# A minibinder along the strand of a 2OG-Fe(II) oxygenase

The surface covered by this 65-residue minibinder was a β-strand and its flanking loops on a 2OG-Fe(II) oxygenase family protein from Pseudomonadota. All structures and binding effects here are model predictions, and experiments might show otherwise.

Target sequence: MVDEIRRRYGYAREIPTRDDSYLQYNHYRDDLRLGNSRYLQGKHEDGHLITVIKPNAPGLVLFQGDKECLVDIAKDQAIVISGSLLTELSDGEIQPTFHAVMNLTLPTARASIVYNVNVLSNIIPSFKQGRDIRMYDVANERHLEFGHAPYVVEQV

Starting binder: MVRLTSEGTLEVLELTDDSLKLRASPDGIDWFYVTFPIDDADDEYEVTFTPVSPVFTVIILRRTR

Predicted structure:
């Protein structure tokens, strides 16, 4: 995926994601219920380049403006979404994908495996303007903004 | 080598050449089981278990070496 984006912009530099990318398991307990909260995890964007998501159950929604689009994929598929670091590298041309997880009644607990594709330790010229981007500084600004934000909010 | 950082109970069940199996519990009563793919059992890994809320739990696997 990152190589495909580089090719689109004619960007010859390799983006070193191996050391900063990580796997994440998200588990949502539906047996405790969040009351009548609409979301298990509220609307947010990711602070990475790309997020690859493989859920075991429905409930992932993507936002197009204020419109919610429920993701419907097969069990052998994954969804790929853009993060805020990619927005910075593309000089604003690639917008981050806002998303949430709905509070659905499911026969089993919802879980997902997530691969967070990231680059933190480098200075990388942006794709079009060639601005030197200190990836760690940009990621830290987003971390402060979203440090506890997209967490499930308990509502009564 | 697997280092564990936990706000609840986190146990390594098995480490093979290509997988890391573990279980976690935010309350010591309900357990869930995770298998992560890995590239090399001799690498260093950090596993972080964070109960974000009563209903949302995150486990992160990072390669540190």
């Amino acid at each position: 995926m990152v190589d495909e984006i580089r090719r689109r912009y004619g960007y010859a530099r390799e983006i070193p994601t191996r050391d900063d990318s990580y796997l994440q398991y998200n588990h949502y307990r539906d047996d405790l219920r969040l009351g009548n909260s609409r979301y298990l995890q509220g609307k947010h964007e990711d602070g990475h380049l790309i997020t690859v998501i493989k859920p075991n159950a429905p409930g992932l929604v993507l936002f197009q403006g204020d419109k919610e689009c429920l993701v419907d994929i097969a069990k052998d598929q994954a969804i790929v979404i853009s993060g805020s670091l990619l927005t910075e590298l593309s000089d604003g041309e690639i917008q981050p994908t806002f998303h949430a997880v709905m509070n659905l009644t499911l026969p089993t607990a919802r879980a997902s495996i997530v691969y967070n594709v990231n680059v933190l330790s480098n200075i990388i010229p942006s794709f079009k303007q060639g601005r030197d981007i200190r990836m760690y500084d940009v990621a830290n600004e987003r971390h402060l903004e979203f440090g506890h934000a997209p967490y499930v909010v308990e509502q009564v | 080598m697997v280092r564990l950082t936990s706000e609840g109970t986190l146990e390594v069940l098995e480490l093979t050449d290509d997988s890391l199996k573990l279980r976690a519990s935010p309350d010591g009563i309900d357990w869930f089981y995770v298998t992560f793919p890995i590239d090399d059992a001799d690498d260093e890994y950090e596993v972080t278990f964070t109960p974000v809320s009563p209903v949302f739990t995150v486990i992160i696997l990072r390669r540190t070496r």

The binder's sixth strand paired with the target strand running from Y22 to Y28, while its fourth strand lay against target L23, Y25 and H27. Each candidate was made from the running best, initially the starting binder. Edited positions always belong to the binder.

## The paired strand and its surroundings

The first candidate changed F to L at position 56 and L to F at position 61. F56 had rested on target N26, Y28 and Q41, and L61 had paired with and leaned on target L23. Predicted binding stayed level, so neither edit was kept. Both replacements retained those partners, suggesting some latitude in hydrophobic shape, although the binder's D30 lost its salt bridge to target R29.

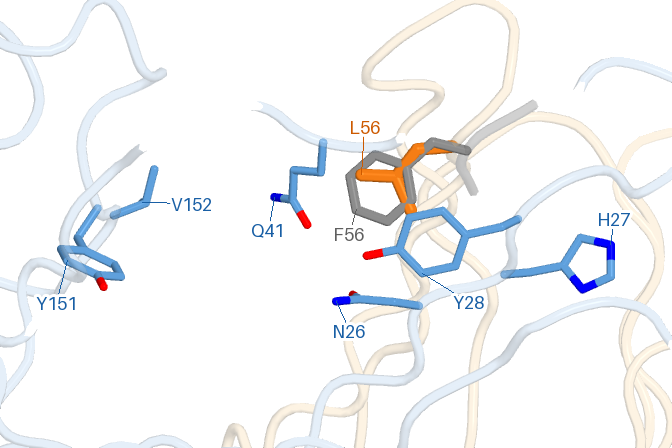
F to L at position 56 near target N26, Y28 and Q41, with the old side chain gray, the new one orange and target residues blue. Each close-up shows one of several predicted models, with close polar atoms joined by dashes; some don't hold up in repeat predictions, and the text doesn't count them.

Next came F to M at position 36, where the ring had covered target L23 and Y25. With this edit, modelled binding weakened. The complex could not be placed reliably, but a flexible methionine may have been a poor substitute for a broad, flat ring.

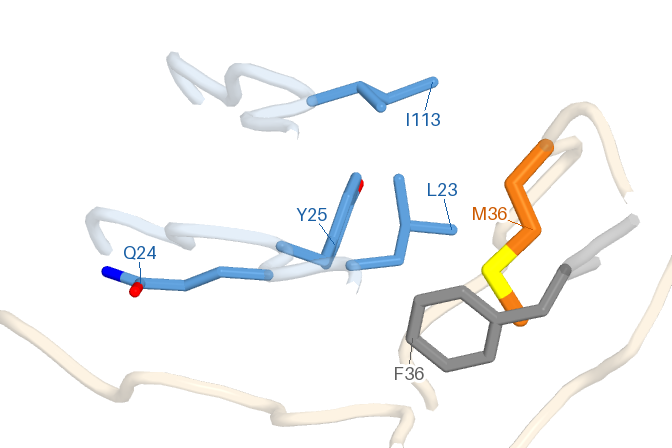
F to M at position 36, beside target L23, Q24 and Y25.

One candidate combined V to G at position 34 with R to L at position 62, whose original side chains had touched target Y25 and Y22, respectively. Calculations indicated that the pair disfavored complex formation, and no dependable structure emerged. Glycine removes packing and tends to destabilize strands, but either edit could have been responsible.

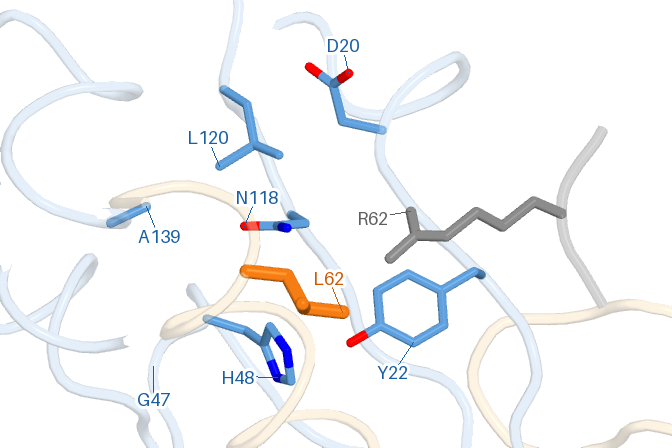
R to L at position 62, overlaid on the earlier design's pose, near target D20 and Y22.

V to P at position 52 altered a fifth-strand residue with no stable target contact. The variant was expected to keep the affinity of the running best and was not adopted. Proline also stayed clear of the target, and gains and losses among other contacts may have balanced out.

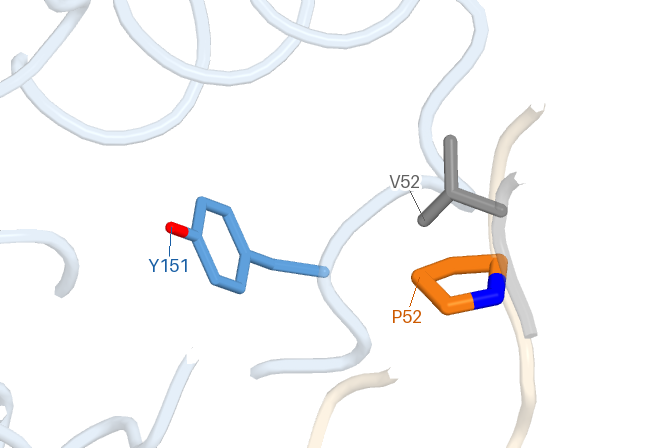
V to P at position 52, with target Y151.

V to D at position 34 replaced the valine lying against target Y25. Computed affinity decreased relative to the running best. The binding geometry was uncertain, but aspartate is a poor strand former, and its charge would probably be costly to bury against a tyrosine ring.

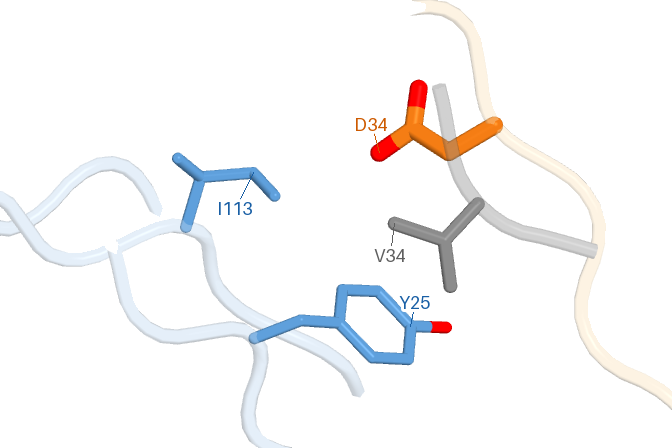
V to D at position 34, overlaid on the earlier design's pose, near target Y25 and I113.

P to R at position 54 changed a loop residue that had only grazed target R29 and L32. Affinity was estimated to be close to that of the running best, which stayed in place. The arginine merely brushed target R29, as might be expected at a peripheral site.

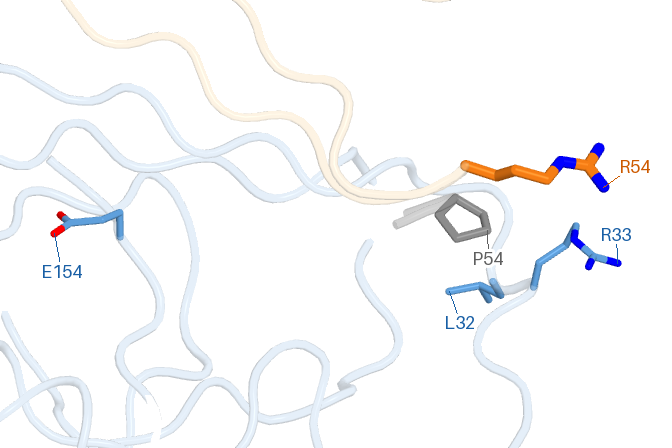
P to R at position 54, near target L32 and R33.

Another candidate paired F to K at position 56 with L to I at position 61, replacing the ring on target N26, Y28 and Q41 and the leucine on target L23. Predicted binding was about the same, and the edits were set aside. With no trustworthy structure, this was weak evidence that lysine fitted there.

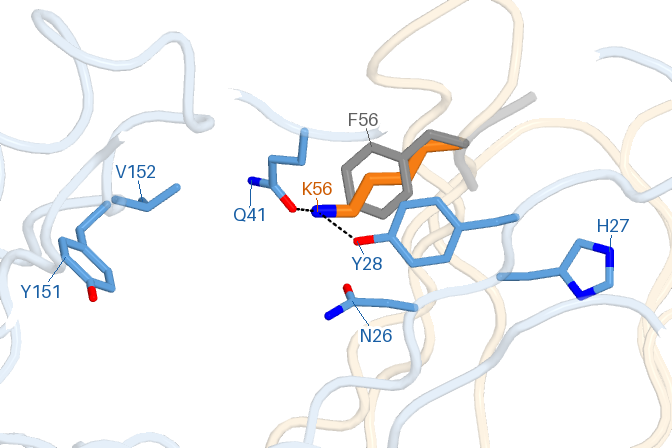
F to K at position 56, near target N26, Y28 and Q41.

F to T at position 32 came together with I to Q at position 60. F32 had contacted target Y25 and H27, and I60 target Y22 and Q24. With both edits, modelled binding improved, and this candidate became the running best. The new residues kept those contacts, and Q60 added a hydrogen bond to target Q24. Matching one amide with another may have helped, although neither edit was tested alone.

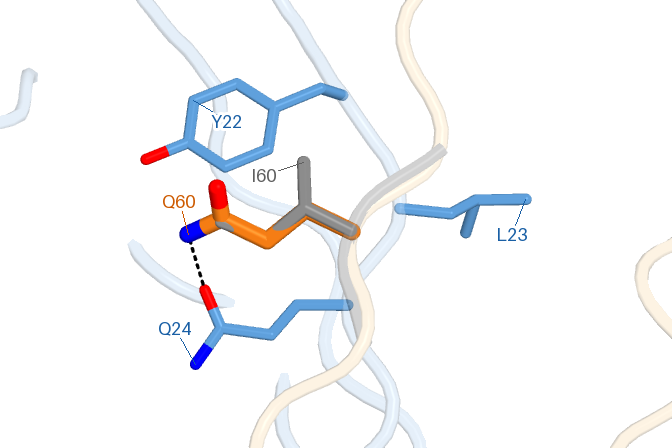
I to Q at position 60, beside target Y22, L23 and Q24.

## The periphery and the region around target R29

E to D at position 44 shortened a fifth-strand side chain that had no consistent contact with the target. Calculations indicated that this strongly disfavored complex formation, and they yielded no reliable arrangement. The contacts offered no explanation, though aspartate's low strand propensity might have unsettled the binder's fold.

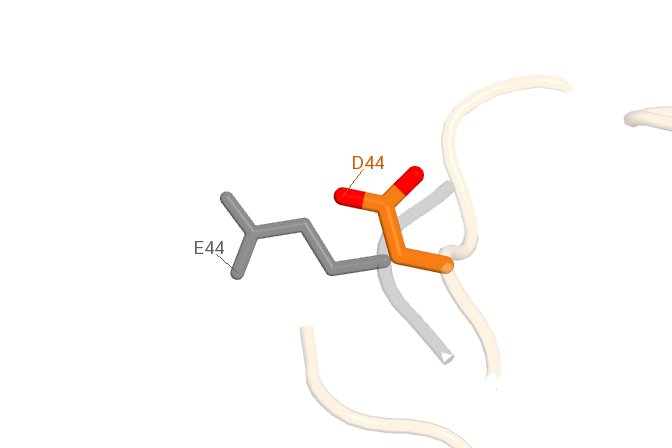
E to D at position 44, with no target residue close enough to be drawn.

The following candidate carried V to I at position 55 and V to T at position 58. V55 had bonded to the backbone of target R29 and touched target L34, while V58 lay against target Q24. The variant was expected to match the running best in affinity and was not kept. I55 also reached target L32, and T58 stayed on Q24. Both replacements preserved valine's β-branching, which probably made them easy to accommodate.

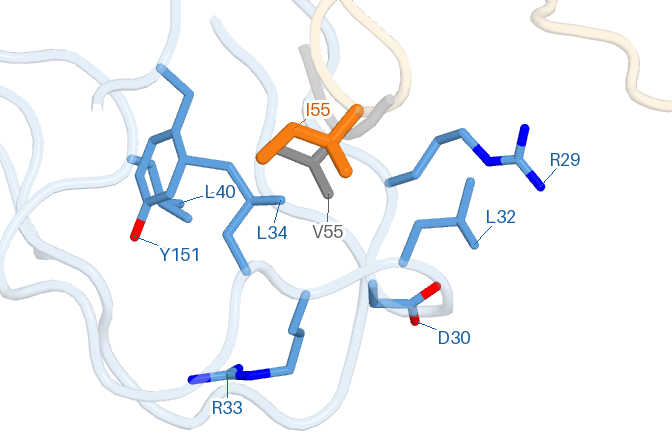
V to I at position 55, near target R29, L32 and L34.

D to R at position 30 reversed the charge of a loop residue that had formed a salt bridge with target R29. Computed affinity matched that of the running best, so D30 remained. The arginine still lay against target R29 despite their like charges, suggesting that this loop's salt bridge had contributed little.

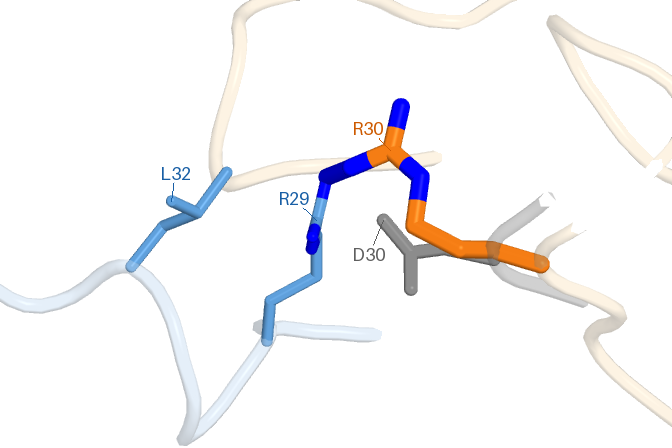
D to R at position 30, near target R29 and L32.

I to V at position 59 trimmed a residue that met target Y25 through both backbone and side chain. Estimated affinity was close to that of the running best, and isoleucine stayed. Valine lost the side-chain contact but kept the backbone hydrogen bond, perhaps the more important interaction.

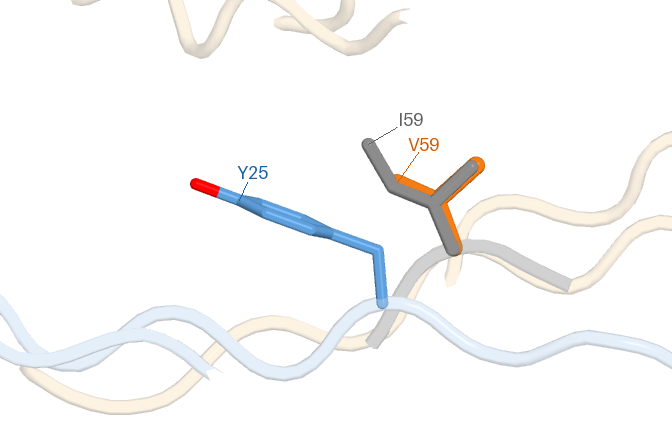
I to V at position 59, beside target Y25.

F to H at position 56 exchanged the ring resting on target N26, Y28 and Q41. Predicted binding rose, and the edit was carried forward. Histidine still lay against target Y28 and now hydrogen-bonded to both N26 and Y28. A ring with polar nitrogens plausibly suited these neighbors in a way that phenylalanine, leucine and lysine had not.

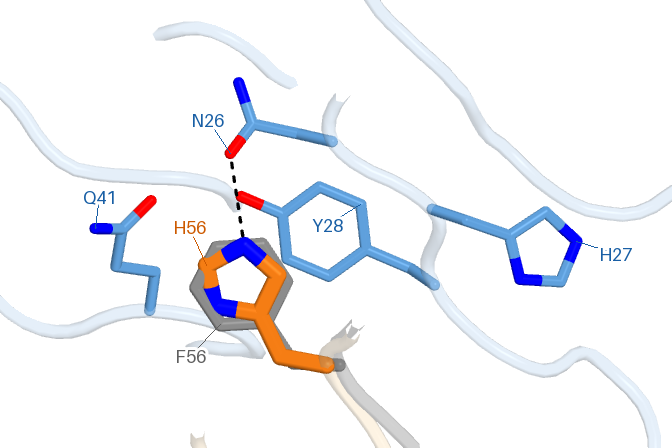
F to H at position 56, among target N26, H27, Y28 and Q41.

## Across the two faces of the sheet

H to L at position 56 was combined with Q to D at position 60. H56 had hydrogen-bonded to target N26 and Y28, and Q60 to target Q24. With these edits, modelled binding held steady, and the running best was retained. L56 rested on target N26, Y28 and Q41, while D60 touched only target Y22. The contacts did not explain why losing the hydrogen bonds cost so little, a caution against treating them as essential.

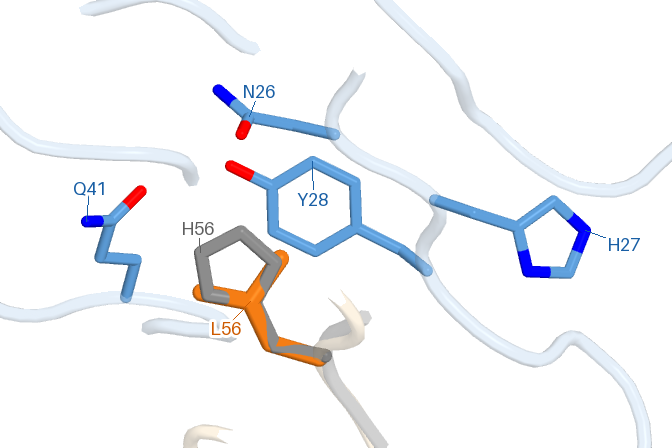
H to L at position 56, near target N26, Y28 and Q41.

R to N at position 3 accompanied V to A at position 34. R3 had just skimmed target E154, and V34 had sat against target Y25. Calculations indicated that the pair was neutral toward complex formation, and it was dropped. N3 made no lasting contact, but A34 still reached Y25, so a small nonpolar side chain seemed sufficient.

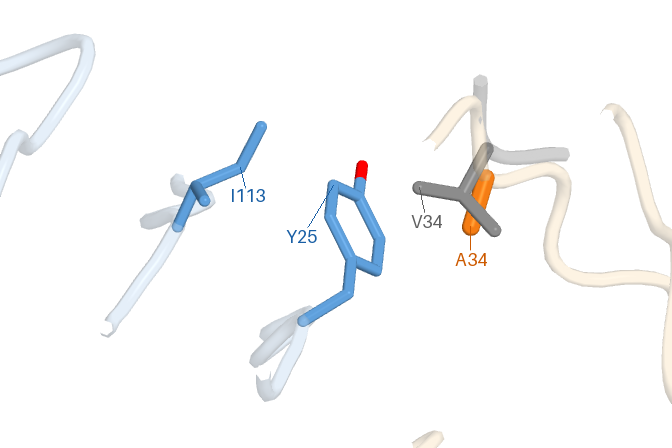
V to A at position 34, near target Y25 and I113.

V to I at position 55 returned, now with L to I at position 61. V55 had contacted target R29 and L34, and L61 target L23. The variant was expected to retain the affinity of the running best and did not replace it. Both isoleucines preserved the backbone bonds and packing partners, consistent with tolerance for similar hydrophobic residues.

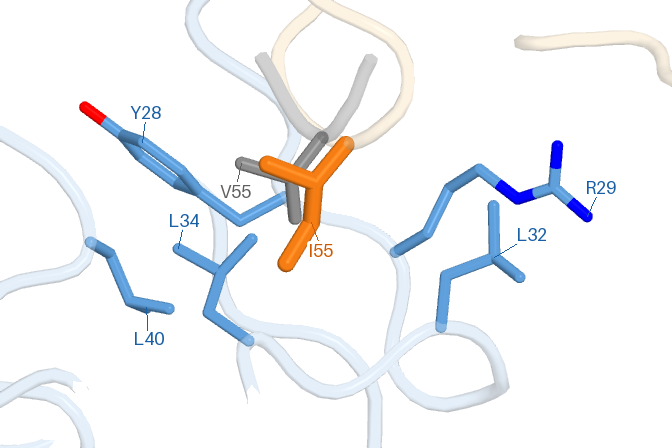
V to I at position 55, near target Y28, R29 and L34.

F to Y at position 36 was tried with R to Y at position 63. F36 had covered target L23 and Y25, while R63 had touched target R18 and formed a salt bridge with target D19. Computed affinity decreased. Y36 kept its packing and added a hydrogen bond to the backbone of target Y25, whereas Y63 stayed on R18 but lost the salt bridge. That loss, or the cost of burying a hydroxyl, may have outweighed the new bond.

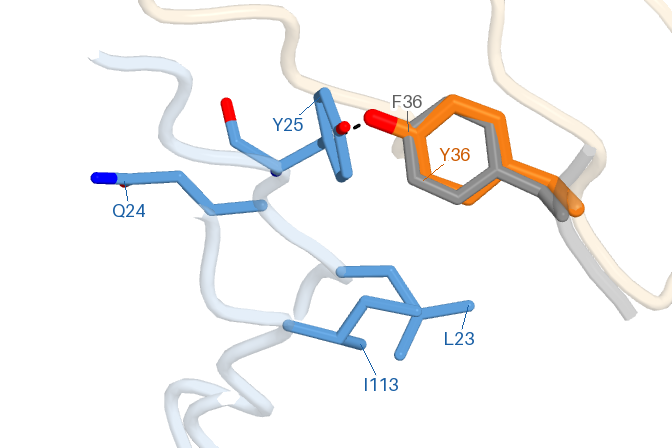
F to Y at position 36, beside target L23, Q24 and Y25.

T to E at position 57 changed a residue that had engaged target H27 through backbone pairing. Affinity was estimated to be far higher, and this became the running best. Glutamate kept the pairing, added a hydrogen bond to H27 and formed a salt bridge with target R29. Its length and negative charge probably let it serve both neighbors. Elsewhere, the binder's T32 and the backbone of its Y33 gained hydrogen bonds to target Y25, while its H56 lost the one to target Y28.

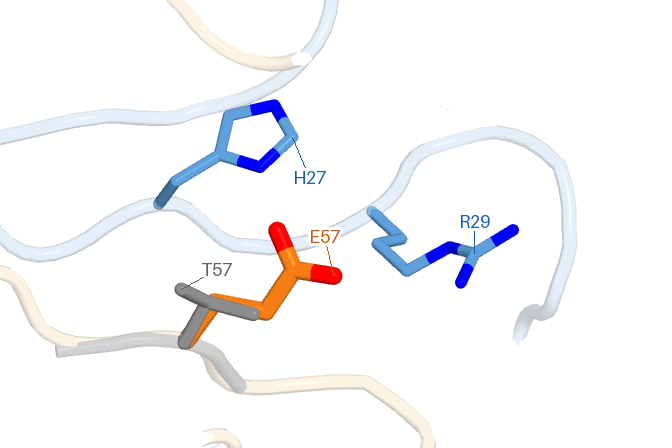
T to E at position 57, beside target H27 and R29.

V to W at position 34 was joined by Q to S at position 60. V34 had leaned on target Y25, and Q60 had touched target Y22 and hydrogen-bonded to Q24. Predicted binding dropped sharply. W34 only grazed target Y25 and H27, S60 no longer reached Q24, and the binder's T32 lost its hold on Y25. Tryptophan's bulk may have disrupted the fit around Y25, although the serine could have shared the blame.

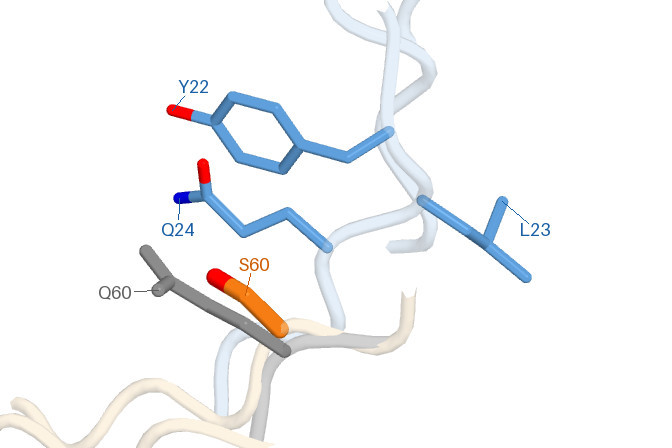
Q to S at position 60, near target Y22, L23 and Q24.

## What the target's surface favored

The best design overall carried F to T at position 32, F to H at position 56, T to E at position 57 and I to Q at position 60. Its interface was modelled with confidence, and its predicted binding was far stronger than that of the starting binder.

Final binder: MVRLTSEGTLEVLELTDDSLKLRASPDGIDWTYVTFPIDDADDEYEVTFTPVSPVHEVIQLRRTR

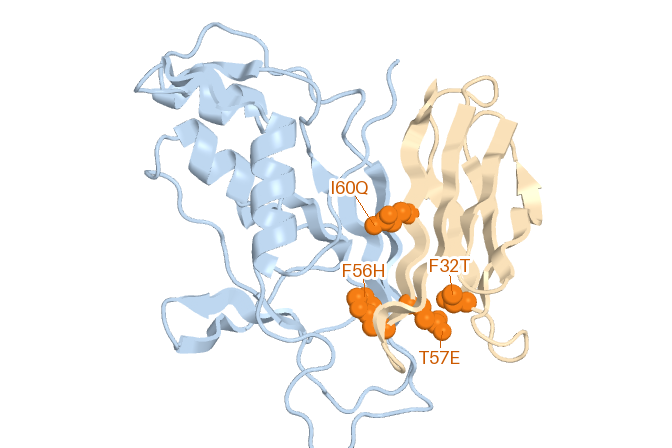
The final complex, with the target pale blue, the binder pale orange and side chains that differ from the start as orange spheres.

The predictions favored an interface built on backbone bonds from binder positions 55, 57, 59 and 61 to target R29, H27, Y25 and L23. Positions 55, 59 and 61 accepted several hydrophobic side chains. The clearest single-edit gains in predicted binding came from polar partners along this strand: glutamate at 57 for target H27 and R29, then histidine at 56 for target N26 and Y28. Threonine at 32 and glutamine at 60 were favored as a pair.

Over target L23 and Y25, the predictions favored phenylalanine at 36 and a small nonpolar residue at 34. They argued against methionine at 36 and aspartate at 34 or 44. Less certainly, because these edits came in pairs, they discouraged glycine or tryptophan at 34 and giving up the arginine at 63 that met target D19.